How does a binder grip a surface where greasy side chains, charged groups and exposed backbone lie side by side? Covering the first tends to pay, while burying the others is costly unless they find partners. This site on a bacterial adenylate kinase, made of strands flanked by helices, poses that problem to a nanobody. Every structure here is a prediction, and every outcome is computed from the modelled interface rather than measured.

The target: MRDARIHVVGASSSGTTTLGGALAERLACLHLDTDTFFWEATDPPFTTKRPVEERIDLMEAQMAGRRSWVISGSLISWGDVFIPRFDLVVFLHVPPEVRLERLMRRERERYGAAIEPGGVMHEAHLAFIQWARGYDQAGFPGRSLERHRDWLANLTCPVLEIDGTPRLDESVERVLASAG

The starting nanobody: QVQLQESGGGLVQAGGSLRLSCAASGRDFSDYSMGWFRQAPGKEREFVAAIASTTGLTKYVDSVKGRFTISRDNSKNTVYLEMNSLKPEDTAVYYCGAALLFSPKTDFLGLVDYWGQGTQVTVSS

Computed backbone of the complex, before any changes:
Amino acid sequence: MRDARIHVVGASSSGTTTLGGALAERLACLHLDTDTFFWEATDPPFTTKRPVEERIDLMEAQMAGRRSWVISGSLISWGDVFIPRFDLVVFLHVPPEVRLERLMRRERERYGAAIEPGGVMHEAHLAFIQWARGYDQAGFPGRSLERHRDWLANLTCPVLEIDGTPRLDESVERVLASAG
Amino acid sequence: QVQLQESGGGLVQAGGSLRLSCAASGRDFSDYSMGWFRQAPGKEREFVAAIASTTGLTKYVDSVKGRFTISRDNSKNTVYLEMNSLKPEDTAVYYCGAALLFSPKTDFLGLVDYWGQGTQVTVSS
């Protein structure tokens, strides 16, 4: 059986975690979502960044002795050490309007009244949505299509690019066909 | 199935310009990364340029950087190669290739799933 070391990357709400989980289930292998390594486990979550060296150490400890795994999420600015290990990178792109609708729905489902005006997360919510709007903008300093393109240029493995909103099972089958 | 047809080749003097086109027929052109390749008489086919399906990331062989530009128009199912400052050593049959995978740092030639028929480019001194 061929090793399957796959990285799934894309904008927030492009579906990287969902696809990564489905792939890992089909391959019966470890799923590593970068958000669980990037952030300290705090309440509220997603507020305290973990030091870069610690993120790498934690990921390597889980990958140790494993021939196959799926990483979902961004490694830009901290995870380049992993680039030589990938067999395949999957880049997901979703139209901006669809991506932003998904983000808004997820934020409402996750936080409820806390993100509404007067809520304790309202300002954080507005800042996150503004940050997410910038993905397709030239010169955007955060996670952007331009920065993903530049990062992809450094890869030593093949890249599968999936654009639009195909069904999850279609995306899984396209990835598996490319990894075999 | 993807079928590819190149056009735009011809005879041109050194220093001149040509624009090659590759028209694709079939479904899902936007899923494919596209490349241009060339084969001179008695030589093996070599990579010239490629463009990724979604990100638009481009890649060129060193000998054409700054002179050639690859682009694509998914609404027309077409990929282009703008060739400027042509040299006699650019003389070859130019082929269009399509692949589901893109190779940022390694040879794209080995990933090509479908090939065009080729178009002759001849650069006179």
């Amino acid at each position: 059986m061929r090793d399957a070391r796959i990285h799934v990357v894309g904008a927030s709400s492009s579906g990287t975690t969902t696809l990564g989980g489905a792939l890992a289930e089909r391959l019966a292998c470890l799923h590593l979502d970068t958000d669980t390594f990037f952030w300290e486990a705090t309440d509220p979550p997603f507020t305290t960044k973990r030091p870069v060296e610690e993120r790498i150490d934690l990921m390597e400890a889980q990958m140790a002795g494993r021939r196959s795994w799926v990483i979902s999420g961004s490694l830009i600015s901290w995870g380049d050490v992993f680039i030589p290990r990938f067999d395949l990178v999957v880049f997901l792109h979703v139209p901006p309007e669809v991506r932003l609708e998904r983000l808004m729905r997820r934020e409402r489902e996750r936080y409820g009244a806390a993100i509404e005006p007067g809520g304790v997360m309202h300002e954080a919510h507005l800042a996150f949505i503004q940050w997410a709007r910038g993905y397709d903008q030239a010169g955007f300093p955060g996670r952007s299509l331009e920065r993903h393109r530049d990062w992809l240029a450094n890869l030593t493995c093949p890249v599968l690019e999936i654009d639009g909103t195909p069904r999850l099972d279609e995306s899984v089958e396209r990835v598996l066909a490319s990894a075999g | 199935q993807v079928q590819l047809q190149e056009s735009g080749g011809g005879l041109v003097q050194a220093g001149g310009s040509l624009r090659l086109s590759c028209a694709a027929s079939g479904r899902d052109f936007s899923d494919y990364s596209m490349g241009w390749f060339r084969q001179a008489p008695g030589k093996e086919r070599e990579f010239v340029a490629a463009i990724a399906s979604t990100t638009g990331l481009t890649k060129y062989v060193d000998s054409v950087k700054g002179r050639f530009t690859i682009s694509r128009d998914n609404s027309k199912n077409t990929v282009y190669l703008e060739m400027n400052s042509l040299k006699p050593e650019d003389t070859a049959v130019y082929y269009c290739g399509a692949a589901l995978l893109f190779s940022p740092k390694t040879d794209f030639l080995g990933l090509v799933d479908y090939w065009g028929q080729g178009t002759q480019v001849t650069v006179s001194s």

Numbering is sequential along each chain and follows no antibody scheme. Initially, the binder's CDR1 loop makes a salt bridge from Asp31 to target Arg174. CDR2 gathers around target Glu161 and reaches the helix bearing Arg149, Leu152 and Ala153, while CDR3 runs along target residues 154 to 160. All swaps are in the binder, and each candidate is built from and compared with the best design so far, the incumbent.

For Leu100→Trp + Lys105→Tyr, the prediction in a word is worse, and by a lot. In CDR3, Leu100 only grazes target Val159 and Leu160, while Lys105 rests against Asn154 and Leu155. The two aromatic replacements may be too bulky, but the candidate has no reliable docked structure to show which causes trouble.

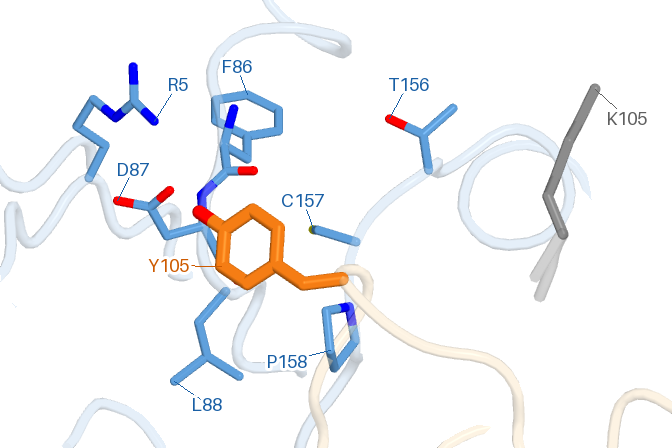
Lys105→Tyr, overlaid on the incumbent's pose near target Thr156, Cys157 and Pro158, with the old side chain gray, the new one orange and target residues blue. In every panel, a dashed line is a polar contact in that particular model; a bond that most other predictions lack is treated as absent in the text.

The binder with Thr54→Ile is a stronger predicted hit and becomes the incumbent. This CDR2 position keeps its backbone hydrogen bond to target Glu161 and its packing on His93 and Glu161, but trades contact with Asp163 for Ile162. Threonine's hydroxyl has no evident bonding partner here, so a fully nonpolar side chain plausibly fits better.

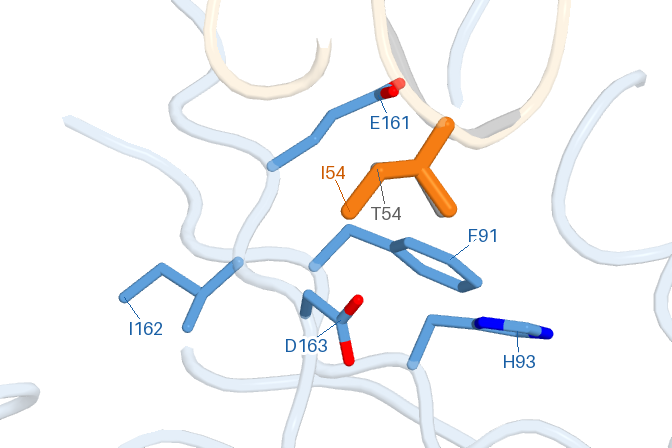
Thr54→Ile beside target His93, Glu161, Ile162 and Asp163.

On Asp31→Trp + Pro104→Tyr, the computed call is much worse. Trp31 lies against target Arg174, giving up the salt bridge. In CDR3, Tyr104 keeps proline's contacts with target Leu152, Ala153 and Val159 and adds a hydrogen bond to Glu161, but binder Leu57 loses Leu152. Either swap could be responsible.

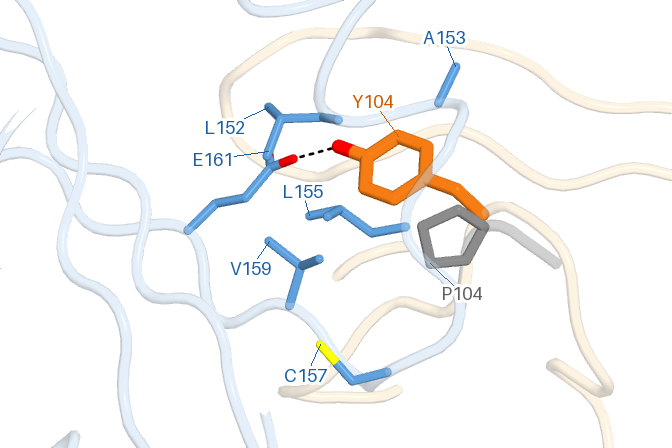
Pro104→Tyr among target Leu152, Ala153, Val159 and Glu161.

Predicted binding after Ala52→Met + Thr55→Val + Leu100→Arg is stronger, and all three swaps carry forward. Where alanine hardly reaches target Glu161, Met52 packs on it and on Val159. Val55 gives up threonine's side-chain hydrogen bond to Glu161, but keeps the backbone bonds to Arg149 and Glu161 and packs on Phe91, Arg149 and Leu152. Better nonpolar coverage may outweigh two apparent costs: Arg100 sits near the like-charged target Arg174, and binder Ile54 loses Ile162. No one swap can claim the gain.

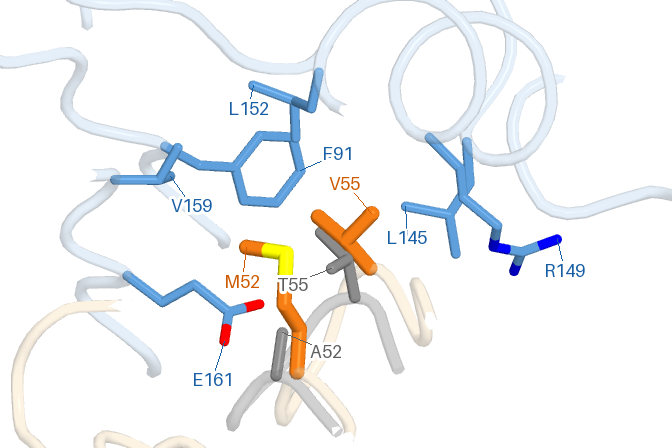
Thr55→Val + Ala52→Met with target Phe91, Arg149, Leu152, Val159 and Glu161.

Ile54→Val may leave the binder about as potent as the incumbent, the prediction suggests. The shorter side chain stops packing on target Glu161, yet the His93 contact and the backbone bond survive. Isoleucine's extra carbon seems to matter little, and Ile54 stays.

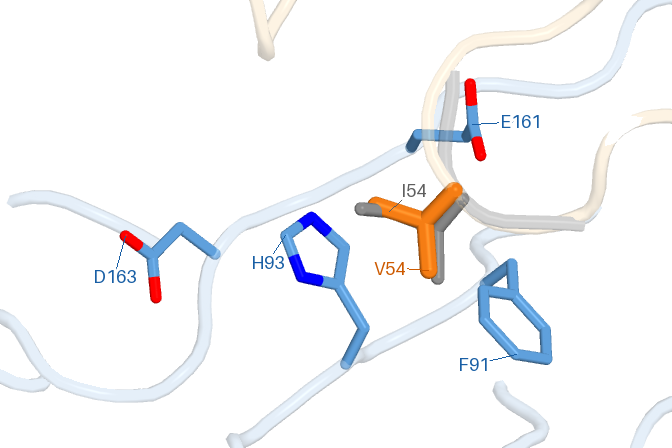
Ile54→Val near target Phe91, His93 and Glu161.

With Val55→Thr + Gly56→Leu + Phe102→Arg, the modelled binder appears to hold the target far less tightly. No trustworthy pose emerges. The swaps return a hydroxyl to the patch around target Phe91, add bulk where glycine skims Arg149, and put a charge on the CDR3 residue whose backbone pairs with Val159. Their effects cannot be separated.

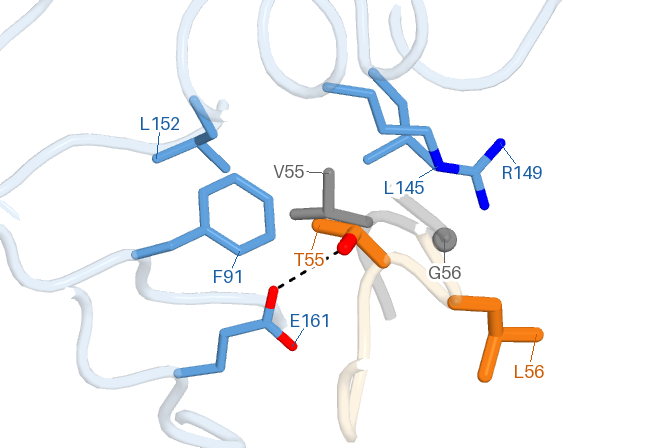
Val55→Thr + Gly56→Leu beside target Phe91, Arg149 and Leu152.

Summed up briefly, Asp31→Glu + Ser53→Asp + Phe102→Arg is predicted to be far worse. Again the complex cannot be placed with confidence. Glu31 could in principle keep the salt bridge to target Arg174, but Asp53 brings a negative charge to a position that bonds to the negative Glu161. Arg102, shared with the previous candidate, is also a suspect.

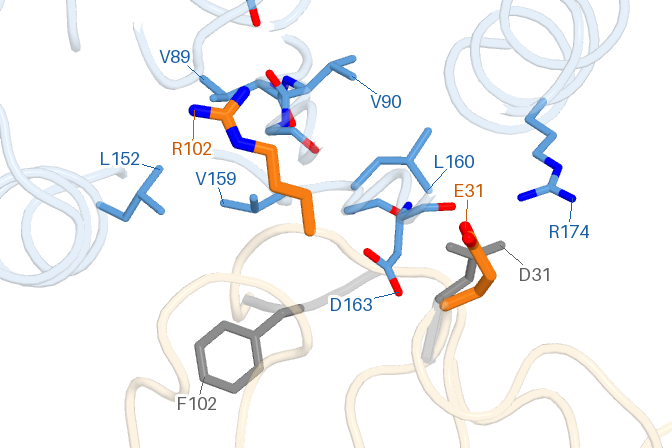
Phe102→Arg + Asp31→Glu, overlaid on the incumbent's pose near target Val159, Glu161 and Arg174.

The binder with Asp28→Asn is a comparable hit in the prediction, so the incumbent stands. Neither residue at this CDR1 position touches the target consistently, which probably explains why removing the charge makes little difference.

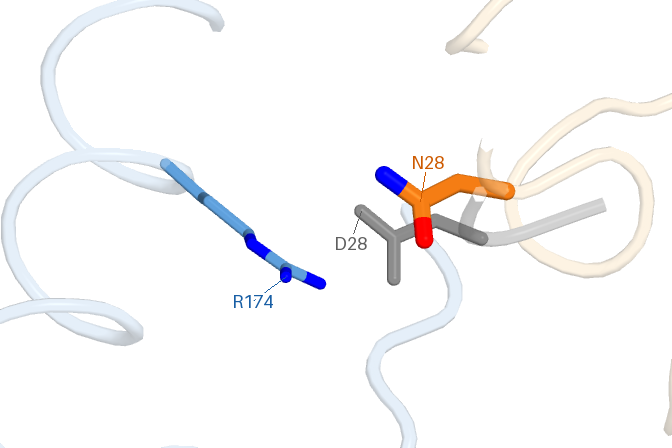
Asp28→Asn, shown with target Arg174.

For Asp28→Leu + Ser30→Tyr + Pro104→Leu, the computed call is much worse. The two CDR1 positions make no lasting contact before or after. Leu104 keeps only target Ala153 of proline's three partners, and binder Lys105 loses Asn154. The visible damage is in CDR3, though the CDR1 swaps could act through loop shape.

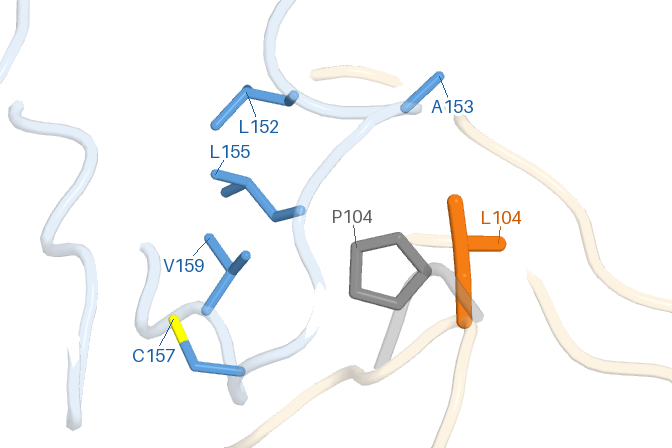
Pro104→Leu among target Leu152, Ala153 and Val159.

Predicted binding after Ile54→Val + Pro104→Leu is weaker. Val54 keeps its backbone bond and target His93, and exchanges Glu161 packing for Phe91. Leu104 again loses Leu152 and Val159, and binder Lys105 again leaves Asn154. Since Val54 alone is neutral, leucine is the likely cause, perhaps because its branched shape sits poorly here.

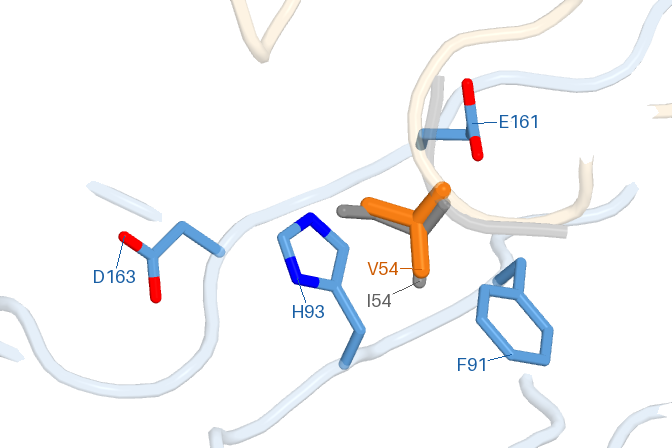
Ile54→Val with target Phe91, His93, Glu161 and Asp163.

Phe102→Ser is expected to render the binder far less potent. The backbone hydrogen bond to target Val159 persists, and binder Leu101 even gains contact with Ser178, so the contacts do not explain the drop. The aromatic ring may support the shape of CDR3, which would also fit the poor showing of both Arg102 candidates.

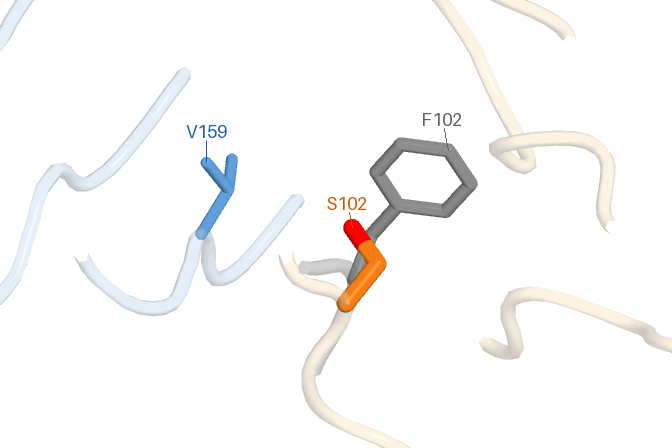
Phe102→Ser opposite target Val159.

With Asp31→Trp + Ser53→Tyr, the binder appears to bind more tightly in the model, and this candidate takes over. Trp31 abandons the Arg174 salt bridge and spreads across target His93, Glu161, Ile162 and Asp163. Tyr53 keeps serine's backbone bond to Glu161, while binder Arg100 now packs on Leu160 and bonds to the Glu161 backbone. Broad packing may be worth more than an exposed ion pair, although neither swap is isolated. The earlier Trp31, with different neighbours, settles on Arg174 instead: context can change what a side chain does.

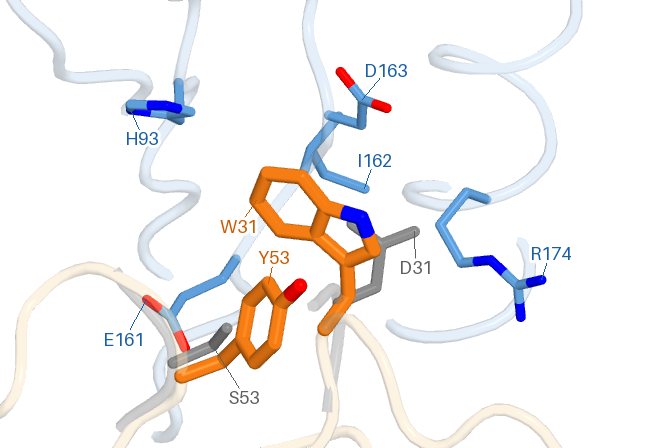
Asp31→Trp + Ser53→Tyr with target His93, Glu161, Ile162, Asp163 and Arg174.

In a word, the prediction for Pro104→Met is neutral, and proline stays. Like leucine, methionine keeps target Ala153 and loses Leu152 and Val159, so those losses alone cannot explain leucine's result. Binder Lys105 moves from Asn154 to Thr156. That new contact, methionine's flexibility or the changed incumbent may make the difference.

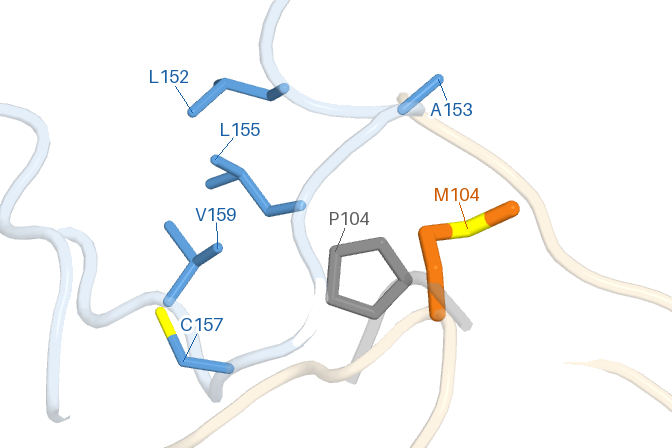
Pro104→Met beside target Leu152, Ala153 and Val159.

The binder with Trp31→Phe is a comparable predicted hit, leaving Trp31 in place. Phenylalanine covers the same stretch of target, His93 and Glu161 through Asp163. An aromatic face seems sufficient, without tryptophan's second ring or its NH group.

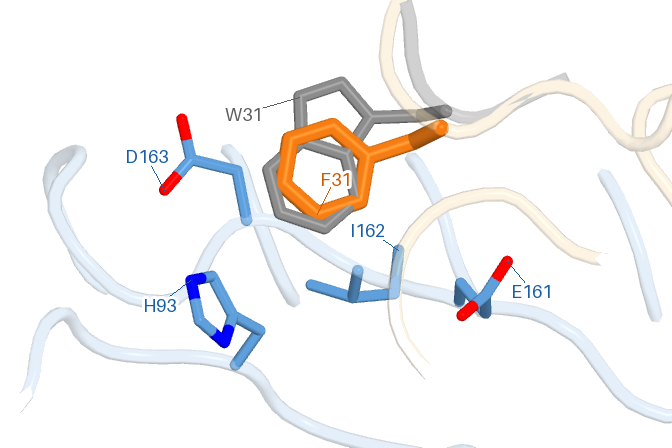
Trp31→Phe against target His93, Glu161, Ile162 and Asp163.

On Ser33→Tyr + Ile54→Ser + Val55→Glu, the computed call is far worse. There is no dependable pose to inspect. Tyr33 adds bulk where CDR1 only brushes target Glu161, Ser54 shrinks the side chain that meets His93, and Glu55 puts a charge by Phe91 and Leu152, close to the acidic Glu161. Any of these could be costly.

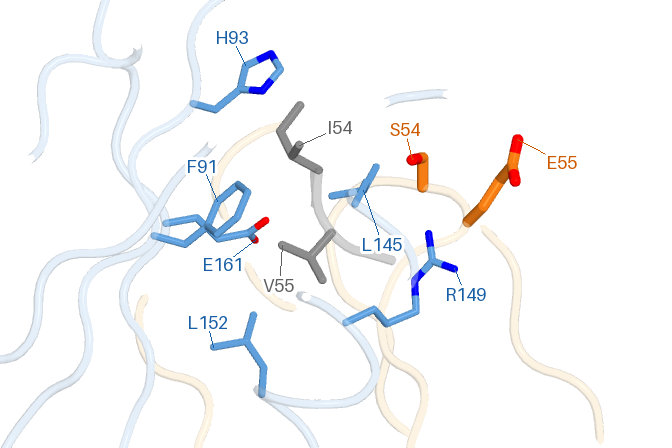
Val55→Glu + Ile54→Ser, overlaid on the incumbent's pose near target Phe91, His93, Arg149 and Glu161.

Predicted binding after Ser33→Ala + Tyr53→Phe + Leu101→Asp is much weaker. The docking is again uncertain. The first two swaps each remove a hydroxyl near target Glu161, while the third replaces a CDR3 leucine lying on Pro158 and Leu160 with a carboxylate. That looks the harshest change, but it is not tested alone.

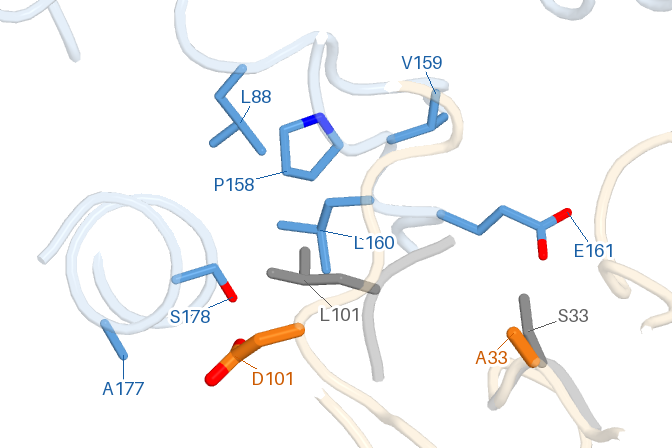
Leu101→Asp + Ser33→Ala, overlaid on the incumbent's pose near target Pro158, Leu160 and Glu161.

Leu101→Gln + Pro104→Gly + Thr106→Val may make the binder less potent, going by the prediction. Gln101 keeps target Pro158 and bonds to the Ser178 backbone, but loses Leu160. Gly104 gives up all of proline's packing and probably loosens the loop. Position 106, also in CDR3, only grazes Thr156 either way. The new bond apparently cannot repay the lost nonpolar contact.

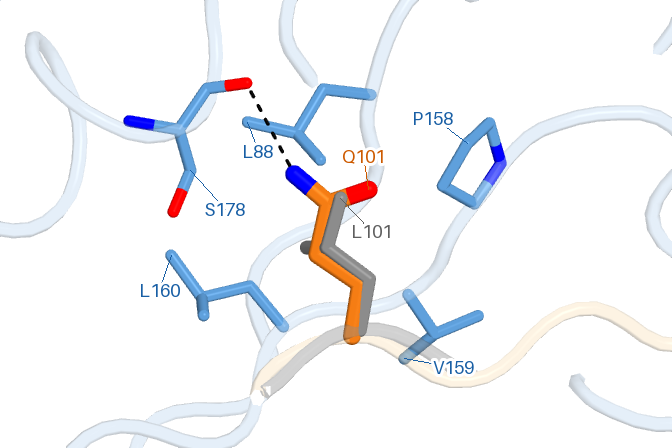
Leu101→Gln near target Pro158, Leu160 and Ser178.

With Gly56→Phe + Leu101→Asp + Pro104→Thr, the modelled binder appears to bind far less tightly. Its pose shifts. Phe56 packs on target Arg149, Asp101 forms a salt bridge with Arg174, and Thr104 hydrogen-bonds to the Val159 backbone. Binder Trp31 also gains a bond to Asp163, and Ile54 picks up Phe91 and Arg149. However, the old packing at 101 and 104 is gone, and binder Val55 and Leu57 both lose Arg149. New polar bonds need not mean a better interface.

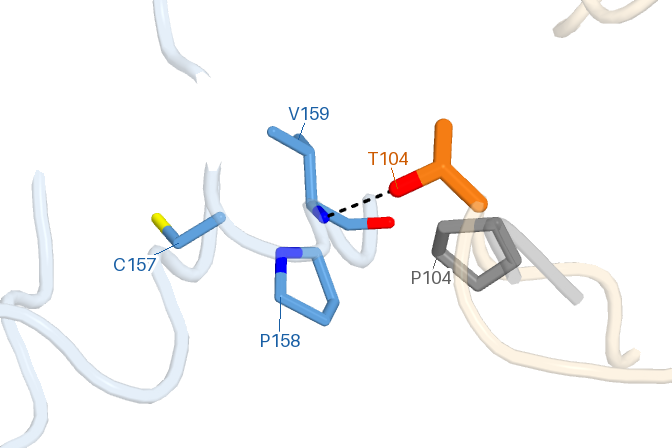
Pro104→Thr by target Cys157, Pro158 and Val159, with the old binder overlaid on the new pose.

The best design overall carries Asp31→Trp + Ala52→Met + Ser53→Tyr + Thr54→Ile + Thr55→Val + Leu100→Arg. It is predicted to bind far better than the starting nanobody, with a confidently modelled interface.

Its sequence: QVQLQESGGGLVQAGGSLRLSCAASGRDFSWYSMGWFRQAPGKEREFVAAIMYIVGLTKYVDSVKGRFTISRDNSKNTVYLEMNSLKPEDTAVYYCGAARLFSPKTDFLGLVDYWGQGTQVTVSS

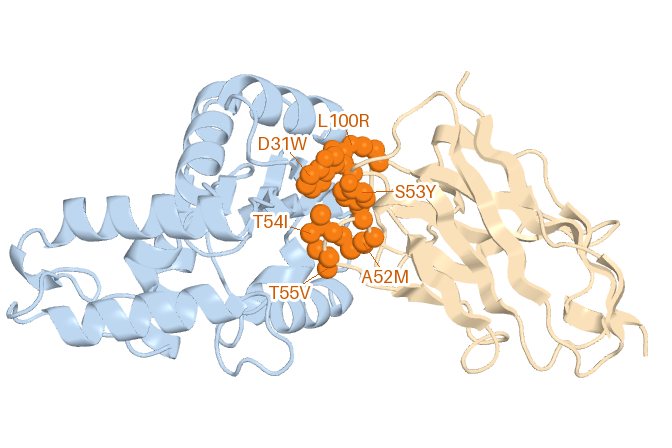
The final complex, with the target pale blue, the binder pale orange and side chains that differ from the start as orange spheres.

What the predictions favor on this target is backbone hydrogen bonding surrounded by nonpolar packing. Binder positions 53 to 55 bond through backbone to target Glu161, 55 also to Arg149, and 102 to Val159, with Arg100 reaching the Glu161 backbone. Around them, the favored side chains are an aromatic at 31 and isoleucine or valine at 54, both by target His93. Met52, Tyr53, Val55 and Arg100 belong to improved combinations, though their individual worth is unknown. Leu57 covers the target helix and Leu101 covers Pro158 and Leu160. Position 102 does best with phenylalanine, and 104 with proline or methionine.

The predictions argue most directly against serine at 102 and leucine at 104. Less certainly, since these swaps come in groups, they discourage arginine at 102, acids at 53 or 55, bulk at Gly56, and polar residues at 101, even when these offer a new hydrogen bond or salt bridge.